Point mutations in a nanobody against Aquifex aeolicus ThiD

The target was hydroxymethylpyrimidine/phosphomethylpyrimidine kinase (ThiD) from Aquifex aeolicus.

Target sequence: MIALSIAGFDNSGGAGTLADIRTFKHFGIYGVAVITALAVQNTQKVYEVFPIPPDVVKEELKAIFEDFPIKGVKIGMLANKEIAEVVYETLKSKKTNFIVLDPVFRSKSGRELLSEEGVEFLKSEFIKIVDLITPNVPEAEILCGEEIKSLEDVKNCAQKIYSLGAKSVLIKGGHLKGNYAIDILYDGKSFYEFKAPKIAGKTPRGTGCVYSSAILANYLRHKDLIKAIKTAKDFITEAIKNSKKLGKGYEIMDF

Starting nanobody, numbered sequentially along the chain: EVQLVESGGRLVRTGGSLRLSCAASGSRFSDYAMGWFRQAPGKEREVVALIFMTGGTTWHADFVKGRFTISRDNAKNTVYLQMNSLKPEDTAVYYCAADYEGFFFDYWGQGTQVTVSS

This is the structural model for those sequences.
Amino acid sequence: MIALSIAGFDNSGGAGTLADIRTFKHFGIYGVAVITALAVQNTQKVYEVFPIPPDVVKEELKAIFEDFPIKGVKIGMLANKEIAEVVYETLKSKKTNFIVLDPVFRSKSGRELLSEEGVEFLKSEFIKIVDLITPNVPEAEILCGEEIKSLEDVKNCAQKIYSLGAKSVLIKGGHLKGNYAIDILYDGKSFYEFKAPKIAGKTPRGTGCVYSSAILANYLRHKDLIKAIKTAKDFITEAIKNSKKLGKGYEIMDF
Amino acid sequence: EVQLVESGGRLVRTGGSLRLSCAASGSRFSDYAMGWFRQAPGKEREVVALIFMTGGTTWHADFVKGRFTISRDNAKNTVYLQMNSLKPEDTAVYYCAADYEGFFFDYWGQGTQVTVSS
């Protein structure tokens, strides 16, 4: 069973392709990668992000797909429209079991991680090949074009994102209740809630990357999306709890 | 990066009212769900109230429901806690916190002391 990570390279190892591959390995999935950008960073700061030339991304994809039987794809940072187009054109012609998109538009600090033109292309075309999209609430607002003020708005936004072409939509943090991390899934038919305790005293990097990669890995293992998300939610909760300060800044999930 | 600074904590009489403020610095305040927490001496920190990024949906713990109201002003990068009908049991250090990813509160303030006297 082989999964492909298409994401930026975080040289600290906390997020991006390194985190994705580590997550796949944890669940017994052989991971291969296509790098979309090089992020020069450590646990304290992102110094610079260098997009990979689109032609090089295209050659990375060609080399991987001609040799490996890819069963699932996790997509993270795309950097710009040109890279998003190359990825889209390659994937729409391939038969894989499952495509997960983590729609990373901006970093936590506000750094742009997909250009505005890239976001519009994602919403109009790219989303149509996606089996699961995993936005947080701000990313979901961008995708559906509406403010989210309530759980009802979360559900309406999930349905609108589904209507754009995604086969299922998982909105992270979509429900406010106590000190819990609650995600809302719409699978085209029903809504599901995934709940776990929020972890106090830990703020590791890479949680979105690890969560989306764990969902893909467990979907490939079980072929059951609900079970895959529940397993990944429990996993990310424990990974956050056990994260370590390996450098001078943010914790890293060491698993 | 977001820095959070609470203010407005002070001594008030039982039955009184108080408004706490939490000023946020840094980018993208409107992308964060916000919360107020409290910790009394010798007790565990507990969630008091939560608010969505846009301020539409709120949640309040049962022990403050009807008395406390969380609100936010995204233009001023500020979250508030209006505290009415205060009781001695409300005496605690109050903290604001910010949540971006939905897994944990990413940022915390240093706290502001509220003391309710009889």

All structures and outcomes were computed rather than measured, so every effect on binding is a prediction.

The first trial was T54I, in CDR2, and recognition of the target was predicted to deteriorate sharply against the starting design, which served as the reference. The threonine had rested against target E147 and hydrogen-bonded to the backbone of I148. Isoleucine keeps the branch but replaces the hydroxyl with hydrocarbon bulk, which may have suited this polar loop poorly. The variant could not be placed reliably on the target, so there were no new contacts to interpret.

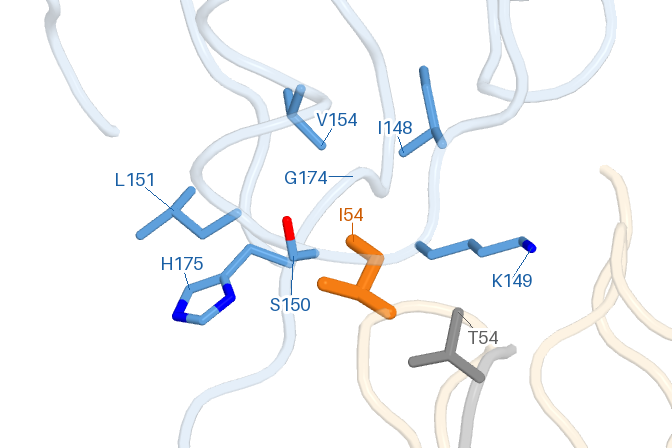
T54I near target I148, K149, S150 and L151, with the old binder overlaid on the new pose, the old side chain gray, the new one orange and target residues blue. Each close-up shows one of several predicted models, with close polar atoms joined by dashes; the description keeps to bonds found in a majority of the models.

As a variant of the reference, F103Q, in CDR3, was modelled as an about equally effective binder and was not kept. The phenylalanine had lain among target K172, T207, Y211, I236 and I240. Glutamine touched A181 and I240, hydrogen-bonded to K233 and T237, and paired its backbone with that of target I199. These polar contacts plausibly made up for the lost aromatic packing.

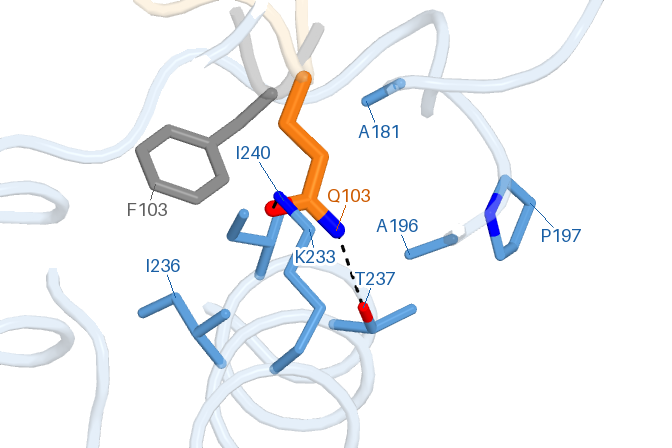
F103Q with target A181, K233, I236, T237 and I240.

One would expect the T54D variant to bind far more weakly than the reference, and it was dropped. No dependable pose emerged. Aspartate is close to threonine in size, but it cannot donate a side-chain hydrogen bond to the target's I148 backbone, and it would bring a negative charge alongside E147. Either could have contributed.

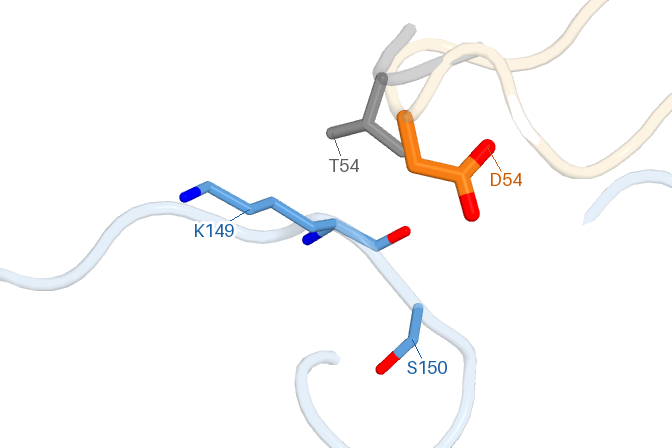
T54D near target K149 and S150, with the old binder overlaid on the new pose.

With T54S, recognition of the target was predicted to improve, and this variant became the reference. Serine preserved the contact with target E147 and the hydrogen bond to the I148 backbone, and it also met K149. It is threonine without the methyl group, so the likely reading was that a smaller residue fitted the loop more comfortably while still offering a hydroxyl.

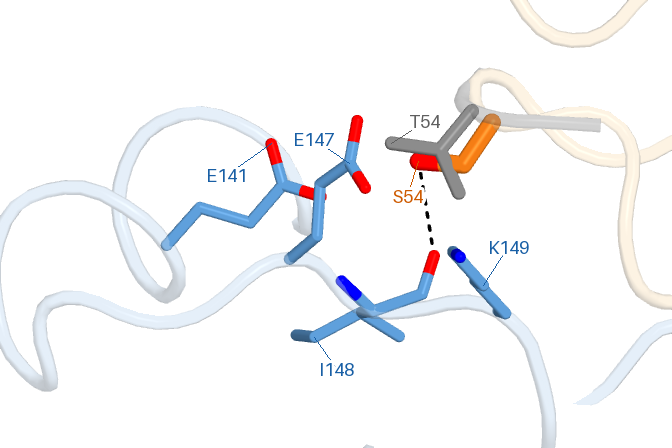
T54S with target E141, E147, I148 and K149.

Built on that reference, T57E, also in CDR2, was a stronger predicted binder and was carried forward. Both residues made a main-chain hydrogen bond with target K149. Glutamate gave up threonine's additional bond to that backbone and its contact with L176, and instead lay against S150 and hydrogen-bonded to the backbone of L151. A carboxylate is a good acceptor for a backbone amide, which may explain the gain. Contacts in CDR1 shifted too, with binder R28 replacing Y32 as the partner of the target's K108 backbone.

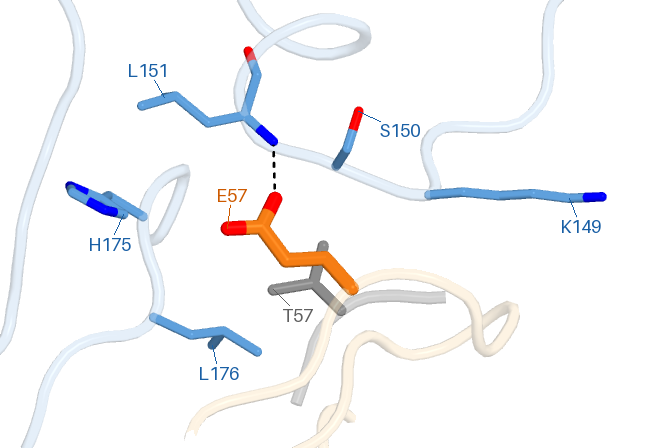
T57E with target K149, S150, L151 and L176.

The E101K variant, changed in CDR3, was expected to bind much more weakly than the reference and was discarded. The glutamate had only grazed target N136, K172 and T207, and the lysine variant had no trustworthy placement, so the contacts did not explain a loss this large. Reversing a charge near target K172 and K108 may have been electrostatically costly.

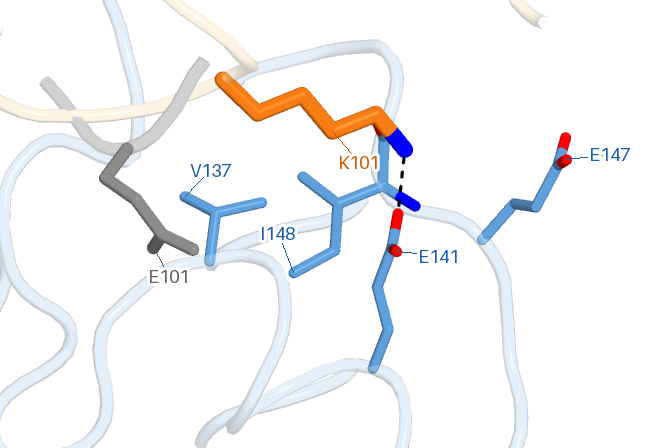
E101K near target V137, E141, E147 and I148, with the old binder overlaid on the new pose.

When S54E was made, predicted recognition deteriorated severely, and the serine stayed. It had fitted against target E147 and K149 while bonding to the I148 backbone, whereas glutamate left the binding pose uncertain. A longer, acidic side chain could both crowd the loop and repel E147. Taken with isoleucine and aspartate, this suggested that position 54 favored a small, neutral, polar residue.

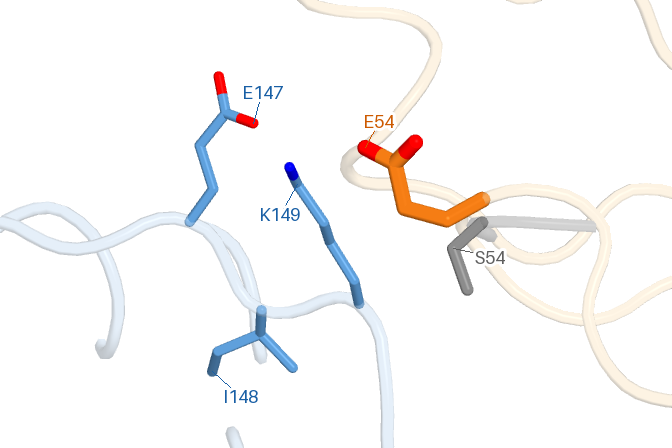
S54E near target E147, I148 and K149, with the old binder overlaid on the new pose.

As a variant of the reference, M53K, in CDR2, was computed to be a far stronger binder and took its place. Methionine had touched only target V137. Lysine extended along the helical residues V137, P138 and E141 and formed a salt bridge with E141. Its aliphatic stem presumably did the methionine's packing job while its amine added a complementary charge. Binder S54 lost its hydrogen bond to target I148 in this model, so that bond alone was unlikely to account for the preferences at position 54.

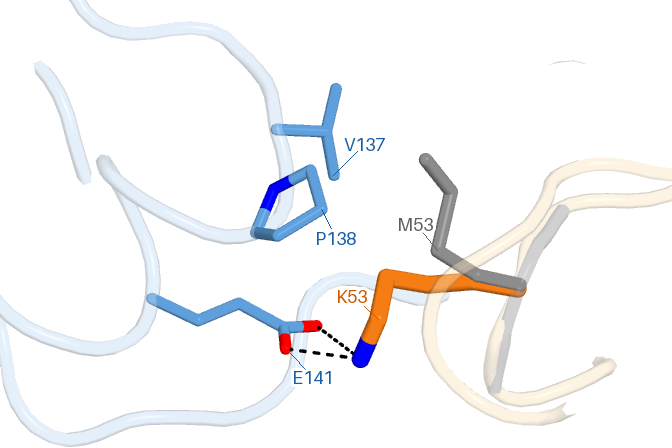
M53K with target V137, P138 and E141.

One would expect F52W, at the neighboring CDR2 position, to bind more weakly than the reference, and it was set aside. Phenylalanine had nestled among target I148, K149, S150, V154 and L176. Tryptophan retained all of these and reached V137, G174 and H175 as well, but binder K53 lost its contact with target V137. The larger ring may have crowded the site and its neighbor; touching more of the target did not amount to a better fit.

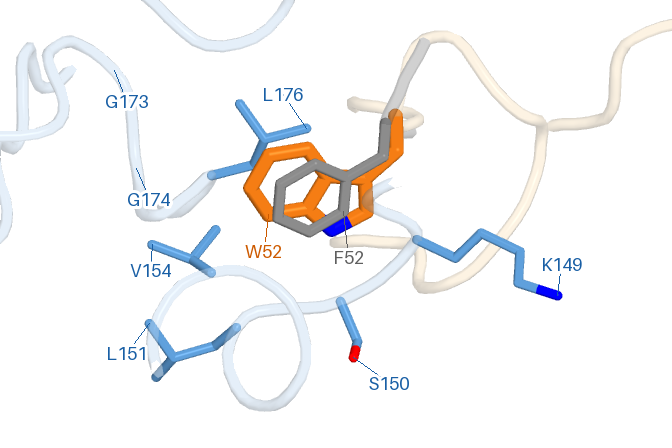
F52W with target K149, S150, V154, G174 and L176.

With F104H, in CDR3, the prediction was that recognition would probably deteriorate, so the reference stood. The phenyl ring had lain against target T203, P204, T207 and I240. Histidine held all but T207 and added a hydrogen bond to the K202 backbone. If the loss was real, the smaller, more polar ring may have covered this largely nonpolar patch less well than the new bond could offset.

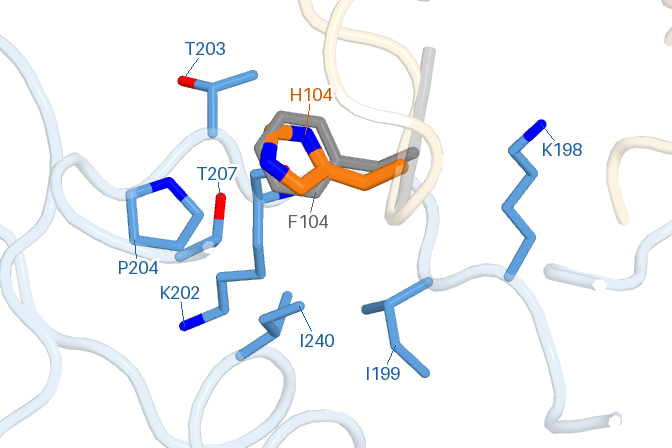
F104H with target K202, T203, P204, T207 and I240.

Relative to the reference, F52Y was a slightly stronger binder by prediction and was adopted. Tyrosine kept the ring's contacts with target I148, K149, S150 and L176, lost V154, and hydrogen-bonded to the backbones of L151 and G174. The site apparently had room for a hydroxyl on a six-membered ring, though it had been less accommodating of tryptophan. The cost of stripping water from that hydroxyl may have kept the gain small.

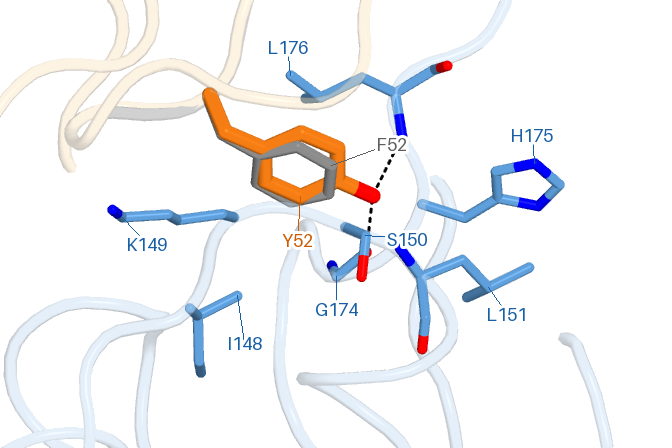
F52Y with target I148, K149, S150, L151, G174 and L176.

The F105Y variant, in CDR3, was expected to bind about as tightly as the reference and was not retained. Either ring leaned on target K198, and tyrosine added a hydrogen bond to it. A bond to a flexible lysine competes with water and often contributes little, which could have been the case here.

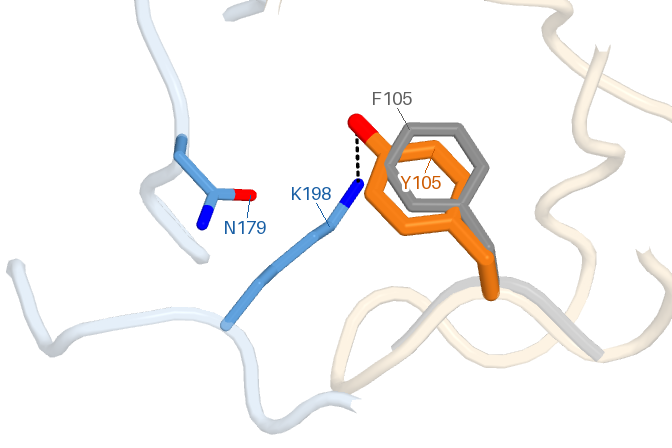
F105Y with target N179 and K198.

On making F104W, modelled recognition deteriorated greatly, and the phenylalanine was kept. Tryptophan left the patch formed by target T203, P204, T207 and I240 and lay instead along P197, K198, I199 and A200, bonding to the I199 backbone. The salt bridge between binder D99 and target K198 disappeared as well. The indole seemed too large for the original site, and its relocation probably disturbed the rest of CDR3.

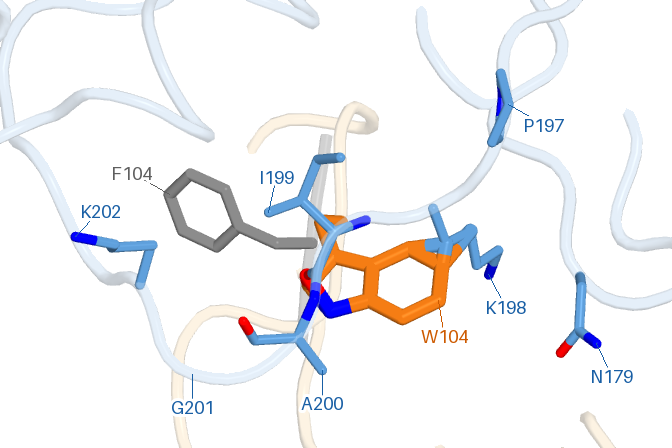
F104W with target P197, K198, I199 and A200.

As a variant of the reference, F103V was a far weaker predicted binder and was rejected. Valine still touched target T207 and I240 but no longer reached K172, Y211 or I236. Since glutamine had been tolerated here, albeit in the starting design, hydrophobicity alone did not seem to be the requirement. A short, branched side chain offered neither the ring's broad packing nor glutamine's hydrogen bonds.

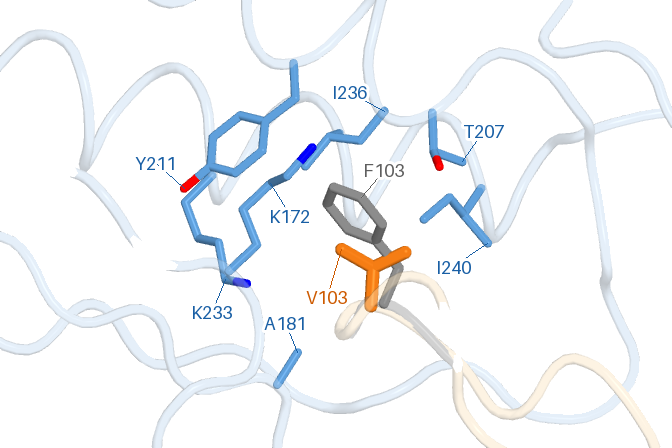
F103V with target K172, T207, Y211, I236 and I240.

The best design of the series was F52Y+M53K+T54S+T57E. It was predicted to bind far better than the starting nanobody, and its interface was modelled with confidence.

Final sequence: EVQLVESGGRLVRTGGSLRLSCAASGSRFSDYAMGWFRQAPGKEREVVALIYKSGGETWHADFVKGRFTISRDNAKNTVYLQMNSLKPEDTAVYYCAADYEGFFFDYWGQGTQVTVSS

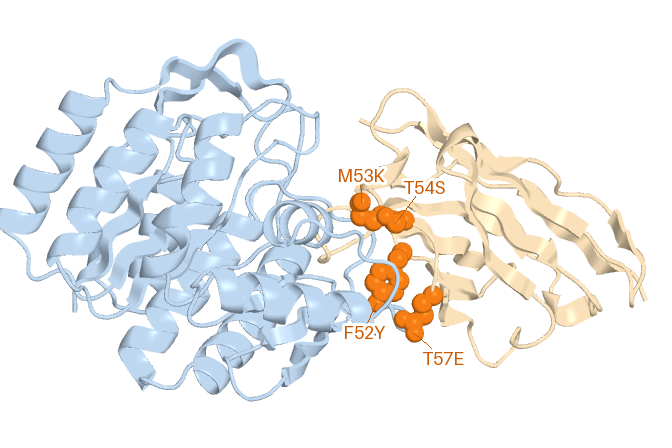
The whole final complex, with the target pale blue, the binder pale orange and the side chains of F52Y+M53K+T54S+T57E as orange spheres.

Overall, the predictions favored a binder whose CDR2 matched the target's E147 to S150 loop and the helices beside it. They favored lysine at binder position 53, paired with target E141, which gave the largest gain. At 54 they favored a small hydroxyl-bearing residue, serine over threonine, and at 57 a glutamate able to reach the target's L151 backbone. At 52 they favored a six-membered aromatic ring, with tyrosine slightly ahead of phenylalanine.

In CDR3, the predictions favored keeping F104 against target P204, T207 and I240, and a side chain with enough reach at 103, either phenylalanine or glutamine. Glutamate was much preferred to lysine at 101, while 105 accepted phenylalanine or tyrosine. Binder D99 and D106 formed salt bridges with target K198 and K108, respectively, although no mutation tested their worth. The changes to avoid, by these predictions, were isoleucine or an acid at 54, tryptophan at 52 or 104, lysine at 101, valine at 103 and probably histidine at 104.